Minibinder design against cyanobacterial YbeY

The target was YbeY from Cyanobacteriota, an endoribonuclease involved in ribosomal RNA maturation. Its site comprised a strand and the surrounding helices and loops. All structures and binding effects described here were inferred by computation, not observed experimentally.

Target sequence: MVSAELQVDLAVQDHFWSRDSACFVAGQEPPGNPISDDTWRHWFQIWLTALQSDLPPRETYELSLRFTDDAEIRRLNAQYRQKDQPTDVLAFAALEVEYPKVAFSGDPLYLGDIVISIETAQRQAQQQAHSLQQELAWLAAHALLHLLGWDHPDQVSLVRMVEKQAVLLQTVGIPITYDEMDYAPEEDANCNFSVPSSEGSLNRSVVERDEDV

Starting 64-residue binder: MKRIIAEYDFHLPADEKKELWDRILAIIDKYDSPEYQLRIRASLLKDSNGEASAYVVNITVYRL

Predicted complex (target, then binder):
């Protein structure tokens, strides 16, 4: 229904690289930041176009993407989840709160906010032998799916979600194989497995060790 | 505005939902004048596993 091209109003909030603002010139990417704001807007436009069947129809969608450090994201996680655990990404999913689905007036549809810890992303990229760019794209696509109501409470849904993420990354030229991102190791000792019975206590939602060697 | 907020579906126990609603209304009442425009956004906080843990309401006050 939407015509030729949906629009994305993306607010990119850099709480990580810009903290050393003396080094960063307005309009330039800080050293070490692999993805420009314009590239993010382009990627989210491509991704939301590919995901239109998961969206209420609108001409414009709105979301924010914040890059931060472990301290801030841990504080957000502890403050709101009452659990002091590390995490790579938090998603504030607006569609999962009752949104008035009244007749559309052309206002942008707020999808929510994504917060990514650059420090955790850097560690995960190194563990996976991926670039930071690949890791940030993976995390942002993952969080976007959560904003749209995707979930993975079991292995089947996890595989389905990861497959969708890989497709999204291919649309922007960043192919990542499923194995490299996901399973390693929730339990590294190999063990065991499996399952994410994720008591979360363990260390993880980490699953990407399988092909480590 | 108040009516729209009351239609938000916060899957919370009734007493917690009422407390959240009362806090939101207090802010709305404080800035209920022609000098201000409010934007209210609600969301559900999820971690990377999709586990939902909190509702977050952001209220932005614009001075006209």
């Amino acid at each position: 229904m939407v015509s030729a091209e949906l629009q994305v109003d993306l607010a990119v909030q850099d709480h990580f690289w810009s903290r050393d603002s003396a080094c960063f010139v307005a309009g330039q990417e800080p050293p070490g930041n692999p993805i420009s704001d314009d590239t993010w807007r382009h990627w989210f436009q491509i991704w939301l176009t590919a995901l239109q069947s998961d969206l209420p129809p609108r001409e414009t969608y709105e979301l924010s993407l914040r890059f931060t450090d472990d301290a801030e994201i841990r504080r957000l996680n502890a403050q709101y989840r009452q659990k002091d655990q590390p995490t790579d990404v938090l998603a504030f999913a607006a569609l999962e709160v009752e949104y008035p689905k009244v007749a559309f007036s052309g206002d942008p549809l707020y999808l929510g906010d994504i917060v990514i810890s650059i420090e955790t992303a850097q560690r995960q990229a190194q563990q996976q032998a991926h670039s930071l760019q690949q890791e940030l794209a993976w995390l942002a696509a993952h969080a976007l799916l959560h904003l749209l109501g995707w979930d993975h409470p079991d292995q089947v849904s996890l595989v389905r979600m990861v497959e969708k993420q890989a497709v999204l990354l291919q649309t922007v030229g960043i192919p990542i194989t499923y194995d490299e991102m996901d399973y390693a190791p929730e339990e590294d000792a190999n063990c065991n497995f499996s399952v994410p019975s994720s008591e979360g206590s363990l260390n993880r939602s980490v699953v990407e060790r399988d092909e480590d060697v | 505005m108040k009516r729209i907020i009351a239609e938000y579906d916060f899957h919370l126990p009734a007493d917690e939902k009422k407390e959240l609603w009362d806090r939101i209304l207090a802010i709305i009442d404080k800035y209920d004048s022609p000098e201000y425009q409010l934007r209210i956004r609600a969301s559900l906080l999820k971690d990377s596993n999709g586990e939902a843990s909190a509702y977050v309401v952001n209220i932005t006050v614009y001075r006209l």

The binder's second strand began paired with target Ala91 and Ala93 through backbone hydrogen bonds. Each edit was made to the binder and judged against the best design so far.

Round 1. S43T changed a second-strand serine that packed against target Phe92, Ala93 and Ala94. The edit was predicted to weaken binding and was dropped. No reliable pose emerged, possibly because threonine's extra methyl group crowded the paired strands.

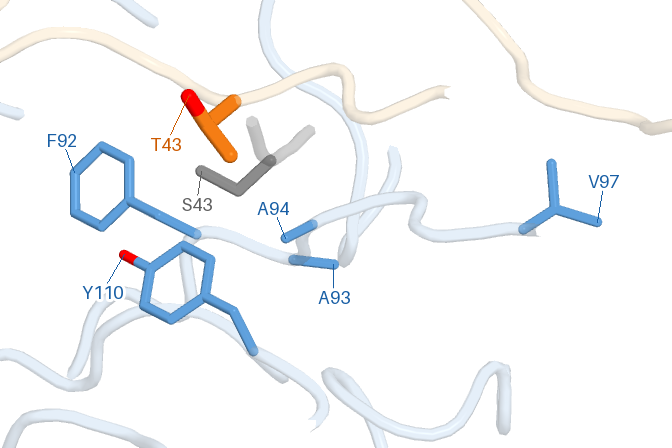
S43T near target Phe92, Ala93 and Ala94, with the old side chain gray, the new one orange and target residues blue. These views use one predicted model apiece and draw its polar contacts as dashes; the discussion ignores those that don't recur across predictions.

Round 2. R41L replaced a second-strand arginine that formed a salt bridge with target Glu62 and lay against Tyr110. A predicted loss followed, and arginine stayed. The complex could not be placed with confidence; losing the charge that paired with Glu62 was a plausible cause.

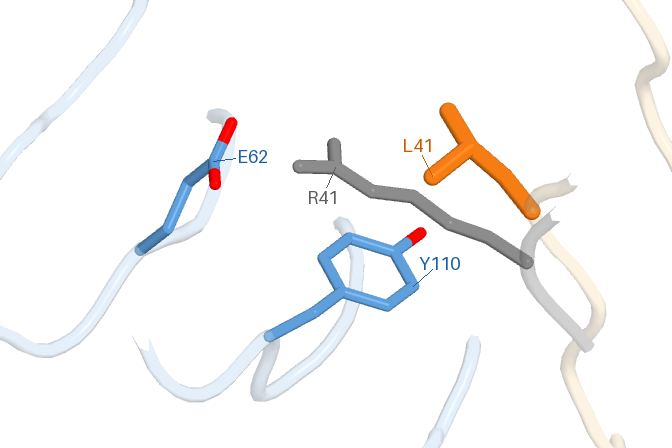
R41L overlaid on the earlier pose, with target Glu62 and Tyr110.

Round 3. W21Y altered a first-helix tryptophan with no consistent target contact. It was predicted to be beneficial and was carried forward. Tyrosine made no lasting contact either, but the pose shifted: binder Asp9 traded packing on target Glu98 for a backbone hydrogen bond with Val97, while binder Tyr8 reached target Glu98 and binder Leu45 reached target Arg81. The benefit was probably indirect.

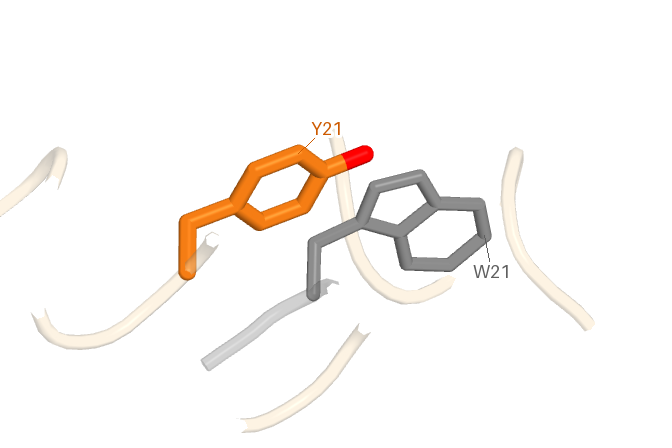
W21Y, with no target residue near enough to draw.

Round 4. S43T was tried on the Tyr21 background, where the serine touched target Phe92 and Ala93. The result was a large predicted loss, and serine remained. Again the pose was uncertain, suggesting little room for a branched side chain.

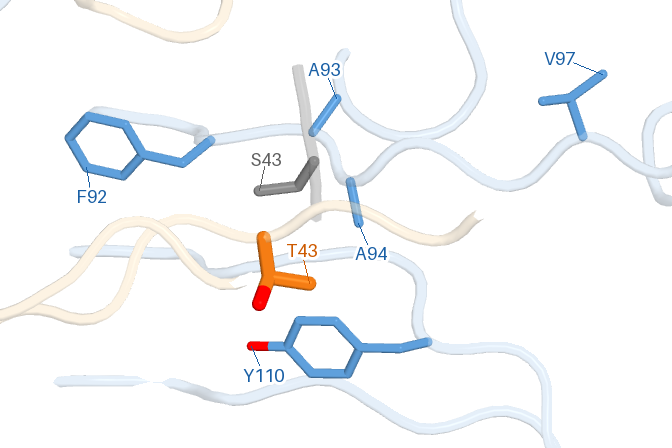
S43T beside target Phe92, Ala93 and Ala94.

Round 5. R41Q put glutamine in place of the arginine contacting target Glu62 and Tyr110. It was predicted to destabilize the complex and was discarded. The binder adopted a different pose, with Gln41 against target Glu96. Since neither leucine nor glutamine sufficed, the salt bridge probably helped position the binder.

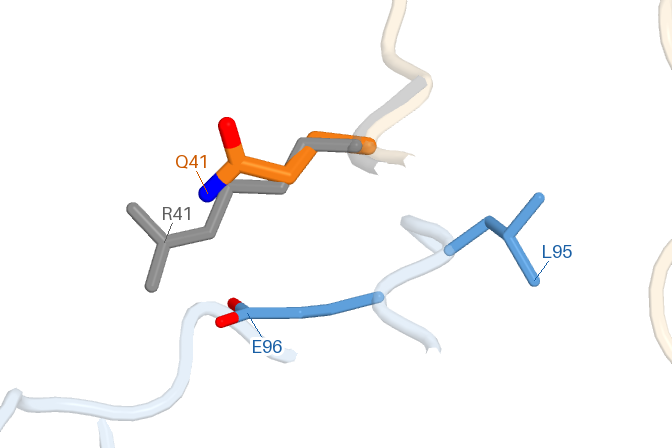
R41Q near target Leu95 and Glu96, with the old binder overlaid on the new pose.

Round 6. A42F enlarged a second-strand alanine resting on target Val97. Binding was predicted to weaken sharply, so alanine was kept. No dependable pose was found, perhaps because the ring could not fit beneath the target loop.

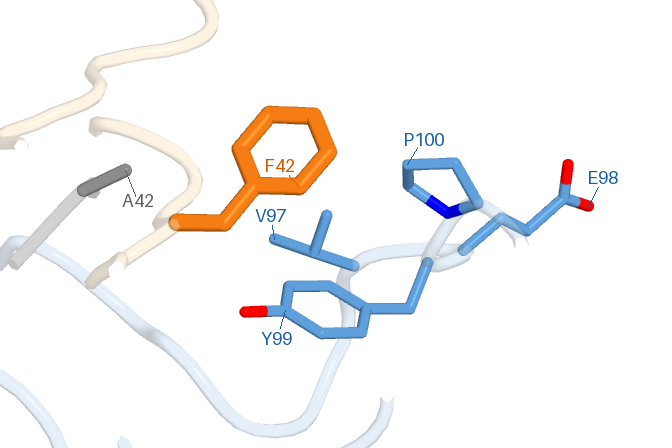
A42F beside target Val97, Glu98, Tyr99 and Pro100.

Round 7. F10L changed a first-strand phenylalanine that also touched target Val97. This was predicted to be strongly deleterious and was rejected. The binding arrangement became uncertain; the ring may have supported the interface or the binder's own fold.

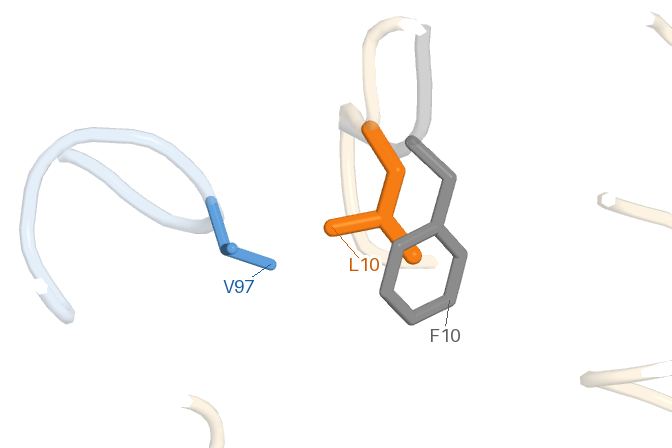
F10L superimposed on the earlier pose, with target Val97.

Round 8. S48H replaced a loop serine that hydrogen-bonded to target Asp88 and, through its backbone, to His142, His146 and His152. The edit was predicted to strengthen binding and joined the best design so far. Histidine kept all but the His152 bond and added packing on target Asp88, Val89 and His142. As the pose shifted, binder Asn49 engaged target His152 and binder Gly50 bonded to target His146. Filling this polar pocket apparently outweighed the loss of binder Glu51's salt bridges to target Arg81 and Lys83.

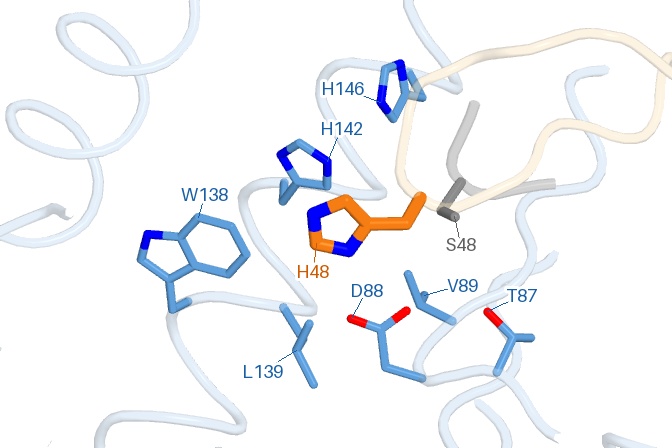
S48H among target Asp88, Val89, His142 and His146.

Round 9. A52P changed a loop alanine that had no regular contact with the target. It gave a predicted loss and was set aside. The pose moved, but proline made no stable contact either. The contacts did not explain the result, though proline may have constrained the turn.

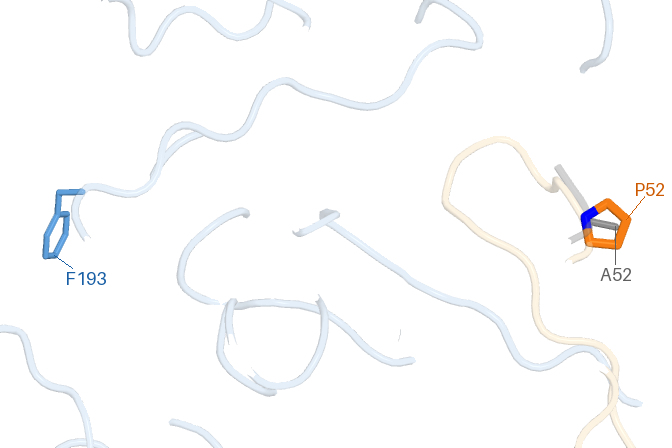
A52P near target Phe193.

Round 10. V57S exchanged a third-strand valine that made no persistent target contact. It was predicted to destabilize the complex severely, and valine was retained. No trustworthy pose resulted. Serine is more polar and less suited to strands, so the binder's fold may have suffered.

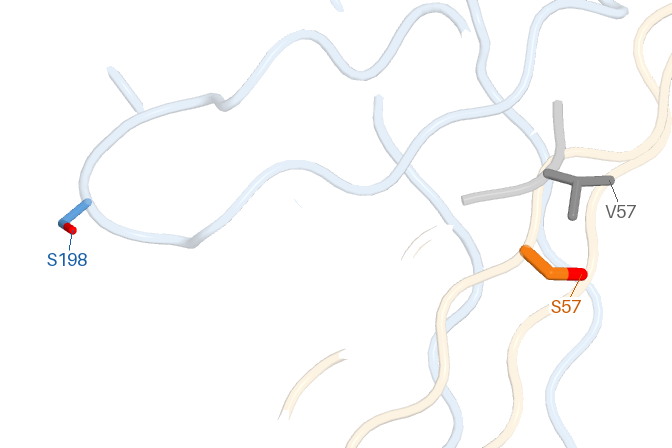
V57S near target Ser198.

Round 11. L45I altered a second-strand leucine nestled against target Tyr80, Arg81, Leu90 and Phe92. The predicted loss was large, and the edit was dropped. The model could not settle on a pose. Isoleucine has the same volume but branches nearer the backbone, so shape probably mattered here.

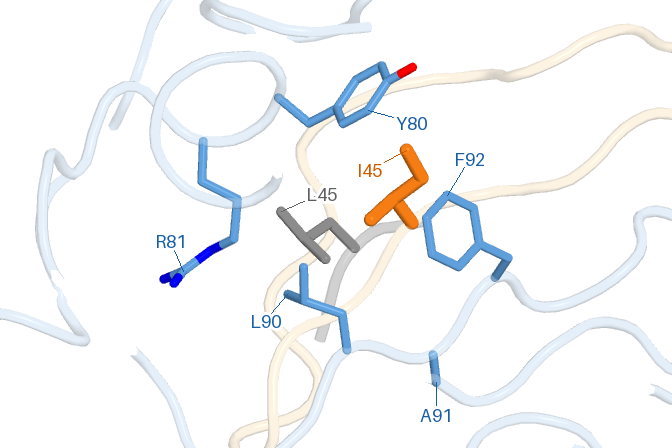
L45I among target Tyr80, Arg81, Leu90 and Phe92.

Round 12. N49Y replaced a loop asparagine that packed on target His152 and bonded to it through the backbone. A large predicted gain made this the best design so far. Tyrosine lost that bond but packed on both His152 and Pro185 of the target. In the shifted pose, binder His11 met target Tyr80 and binder Tyr21 met target Tyr99 and Pro100, while binder Tyr8 and Phe10 left target Val97. The broad ring likely suited the histidine and proline surfaces, and the new helix contacts may have contributed.

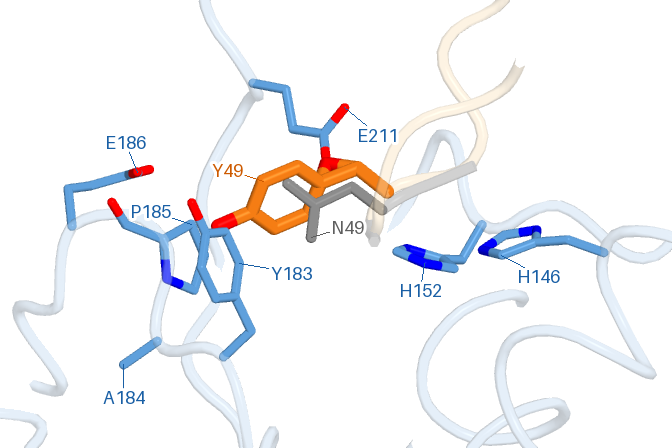
N49Y near target His146, His152, Tyr183 and Pro185.

Round 13. Y49D substituted aspartate for the tyrosine lying against target His152 and Pro185. It was predicted to weaken binding greatly, so tyrosine stayed. Like asparagine, aspartate packed on and bonded to His152 without reaching Pro185. The pose shifted, binder Phe10 returned to target Val97, and the contacts gained by binder His11 and Tyr21 disappeared. Ring packing seemed more valuable than the backbone bond.

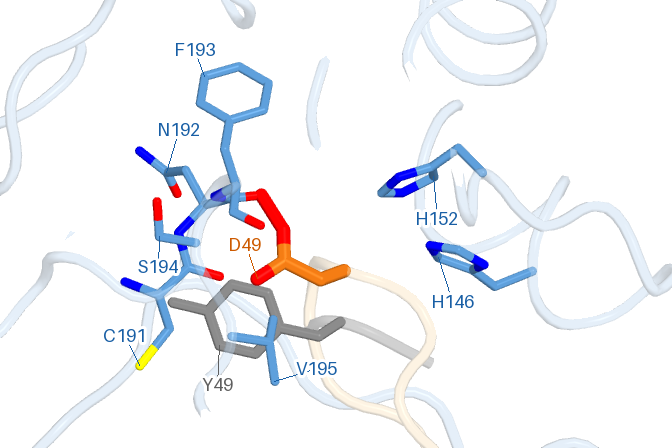
Y49D near target His146, His152 and Phe193.

Round 14. I4V shortened a first-strand isoleucine without a steady target contact. The edit was predicted to be neutral and was not adopted. Despite a shift in pose, valine also stayed out of the interface, which probably explained the tolerance.

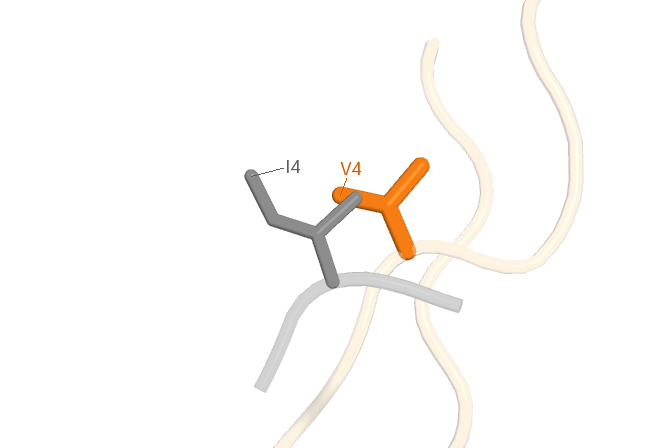
I4V, with no target residue within drawing distance.

Round 15. A54V enlarged a third-strand alanine that touched target Tyr80. This was predicted to be highly deleterious, and alanine remained. Valine still touched Tyr80, but the binder moved: its His11 lost that residue, and its Tyr21 and Leu25 lost target Pro100. New contacts from binder Lys46 to target Glu96 and binder His48 to target His152 did not compensate. The added bulk likely pushed the binder out of place.

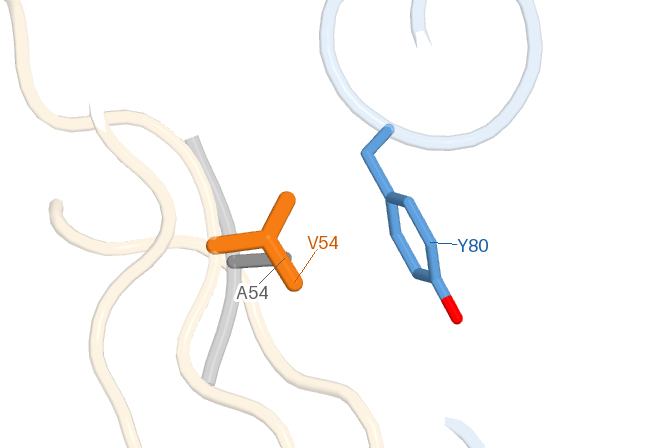
A54V beside target Tyr80.

Round 16. L45Y placed tyrosine where leucine packed on target Tyr80, Arg81, Leu90 and Phe92. The complex was predicted to be greatly destabilized, and leucine was kept. Tyrosine preserved those contacts and hydrogen-bonded to target Asn77, and binder Glu51 regained its salt bridge to target Arg81. However, binder Tyr21, Leu25 and Ile28 all lost target Pro100. As with isoleucine, the patch seemed to demand leucine's shape.

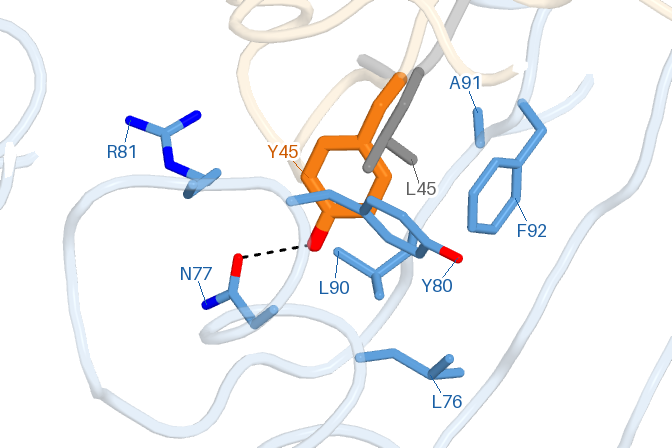
L45Y among target Asn77, Tyr80, Arg81, Leu90 and Phe92.

Round 17. H48N replaced the histidine that packed on target Asp88, Val89 and His142 and hydrogen-bonded to Asp88, His142 and His146. It produced a large predicted loss and was discarded. Asparagine kept the hydrogen bonds but none of the packing. The pose shifted, with binder Tyr49 reaching target Cys191 and binder Tyr21 and Ile28 leaving target Pro100. Like serine, asparagine probably underfilled the pocket.

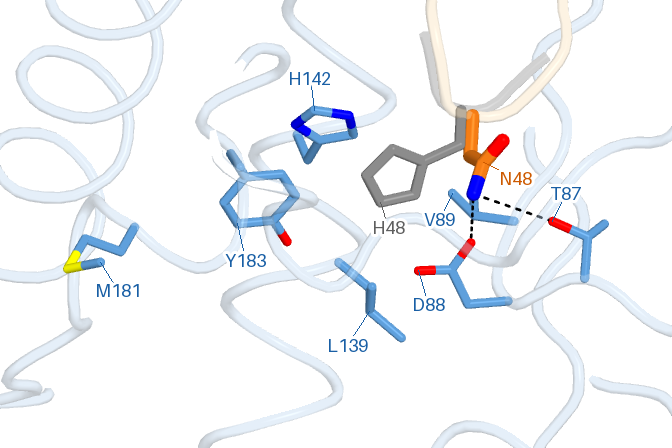
H48N near target Asp88, Val89 and His142.

The best design overall came from round 12 and carried W21Y+S48H+N49Y. It showed a large predicted gain over the start, with a confidently modelled interface.

Final binder: MKRIIAEYDFHLPADEKKELYDRILAIIDKYDSPEYQLRIRASLLKDHYGEASAYVVNITVYRL

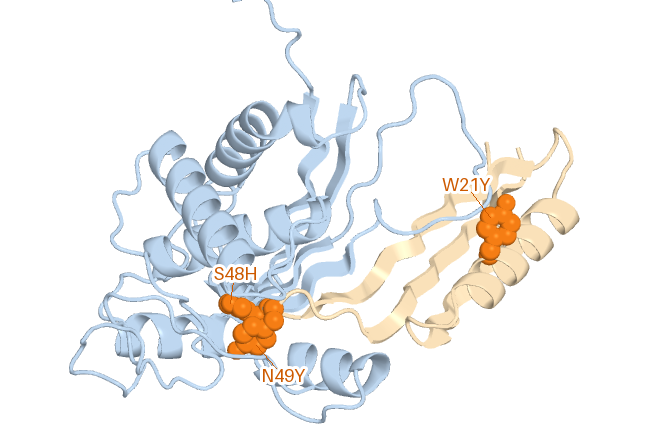
The final complex, with the target pale blue, the binder pale orange and side chains that differ from the start as orange spheres.

For this target, the predictions favored a binder strand paired through Leu44 and Lys46 with target Ala93 and Ala91. Along that strand, they favored arginine at 41 for target Glu62, small residues at 42 and 43, and leucine at 45 for the patch around target Tyr80, Leu90 and Phe92, with alanine at 54 nearby. Binder Lys46 also formed salt bridges with target Glu96 and Asp151, and binder Asp47 with target Arg81, though neither position was varied.

In the binder's loop, the predictions favored rings: histidine at 48 to combine hydrogen bonding with packing near target Asp88 and His142, and tyrosine at 49 to cover target His152 and Pro185. Binder Tyr21, Ile24, Leu25 and Ile28 supplied a largely hydrophobic face for the target loop around Pro100, and losses there accompanied several variants with weaker predicted binding. The predictions argued against added bulk at binder positions 42, 43 and 54, an uncharged residue at 41, isoleucine or tyrosine at 45, and small polar residues at 48 and 49. They also favored keeping binder Phe10, Ala52 and Val57, even though these made no steady target contact in the final complex.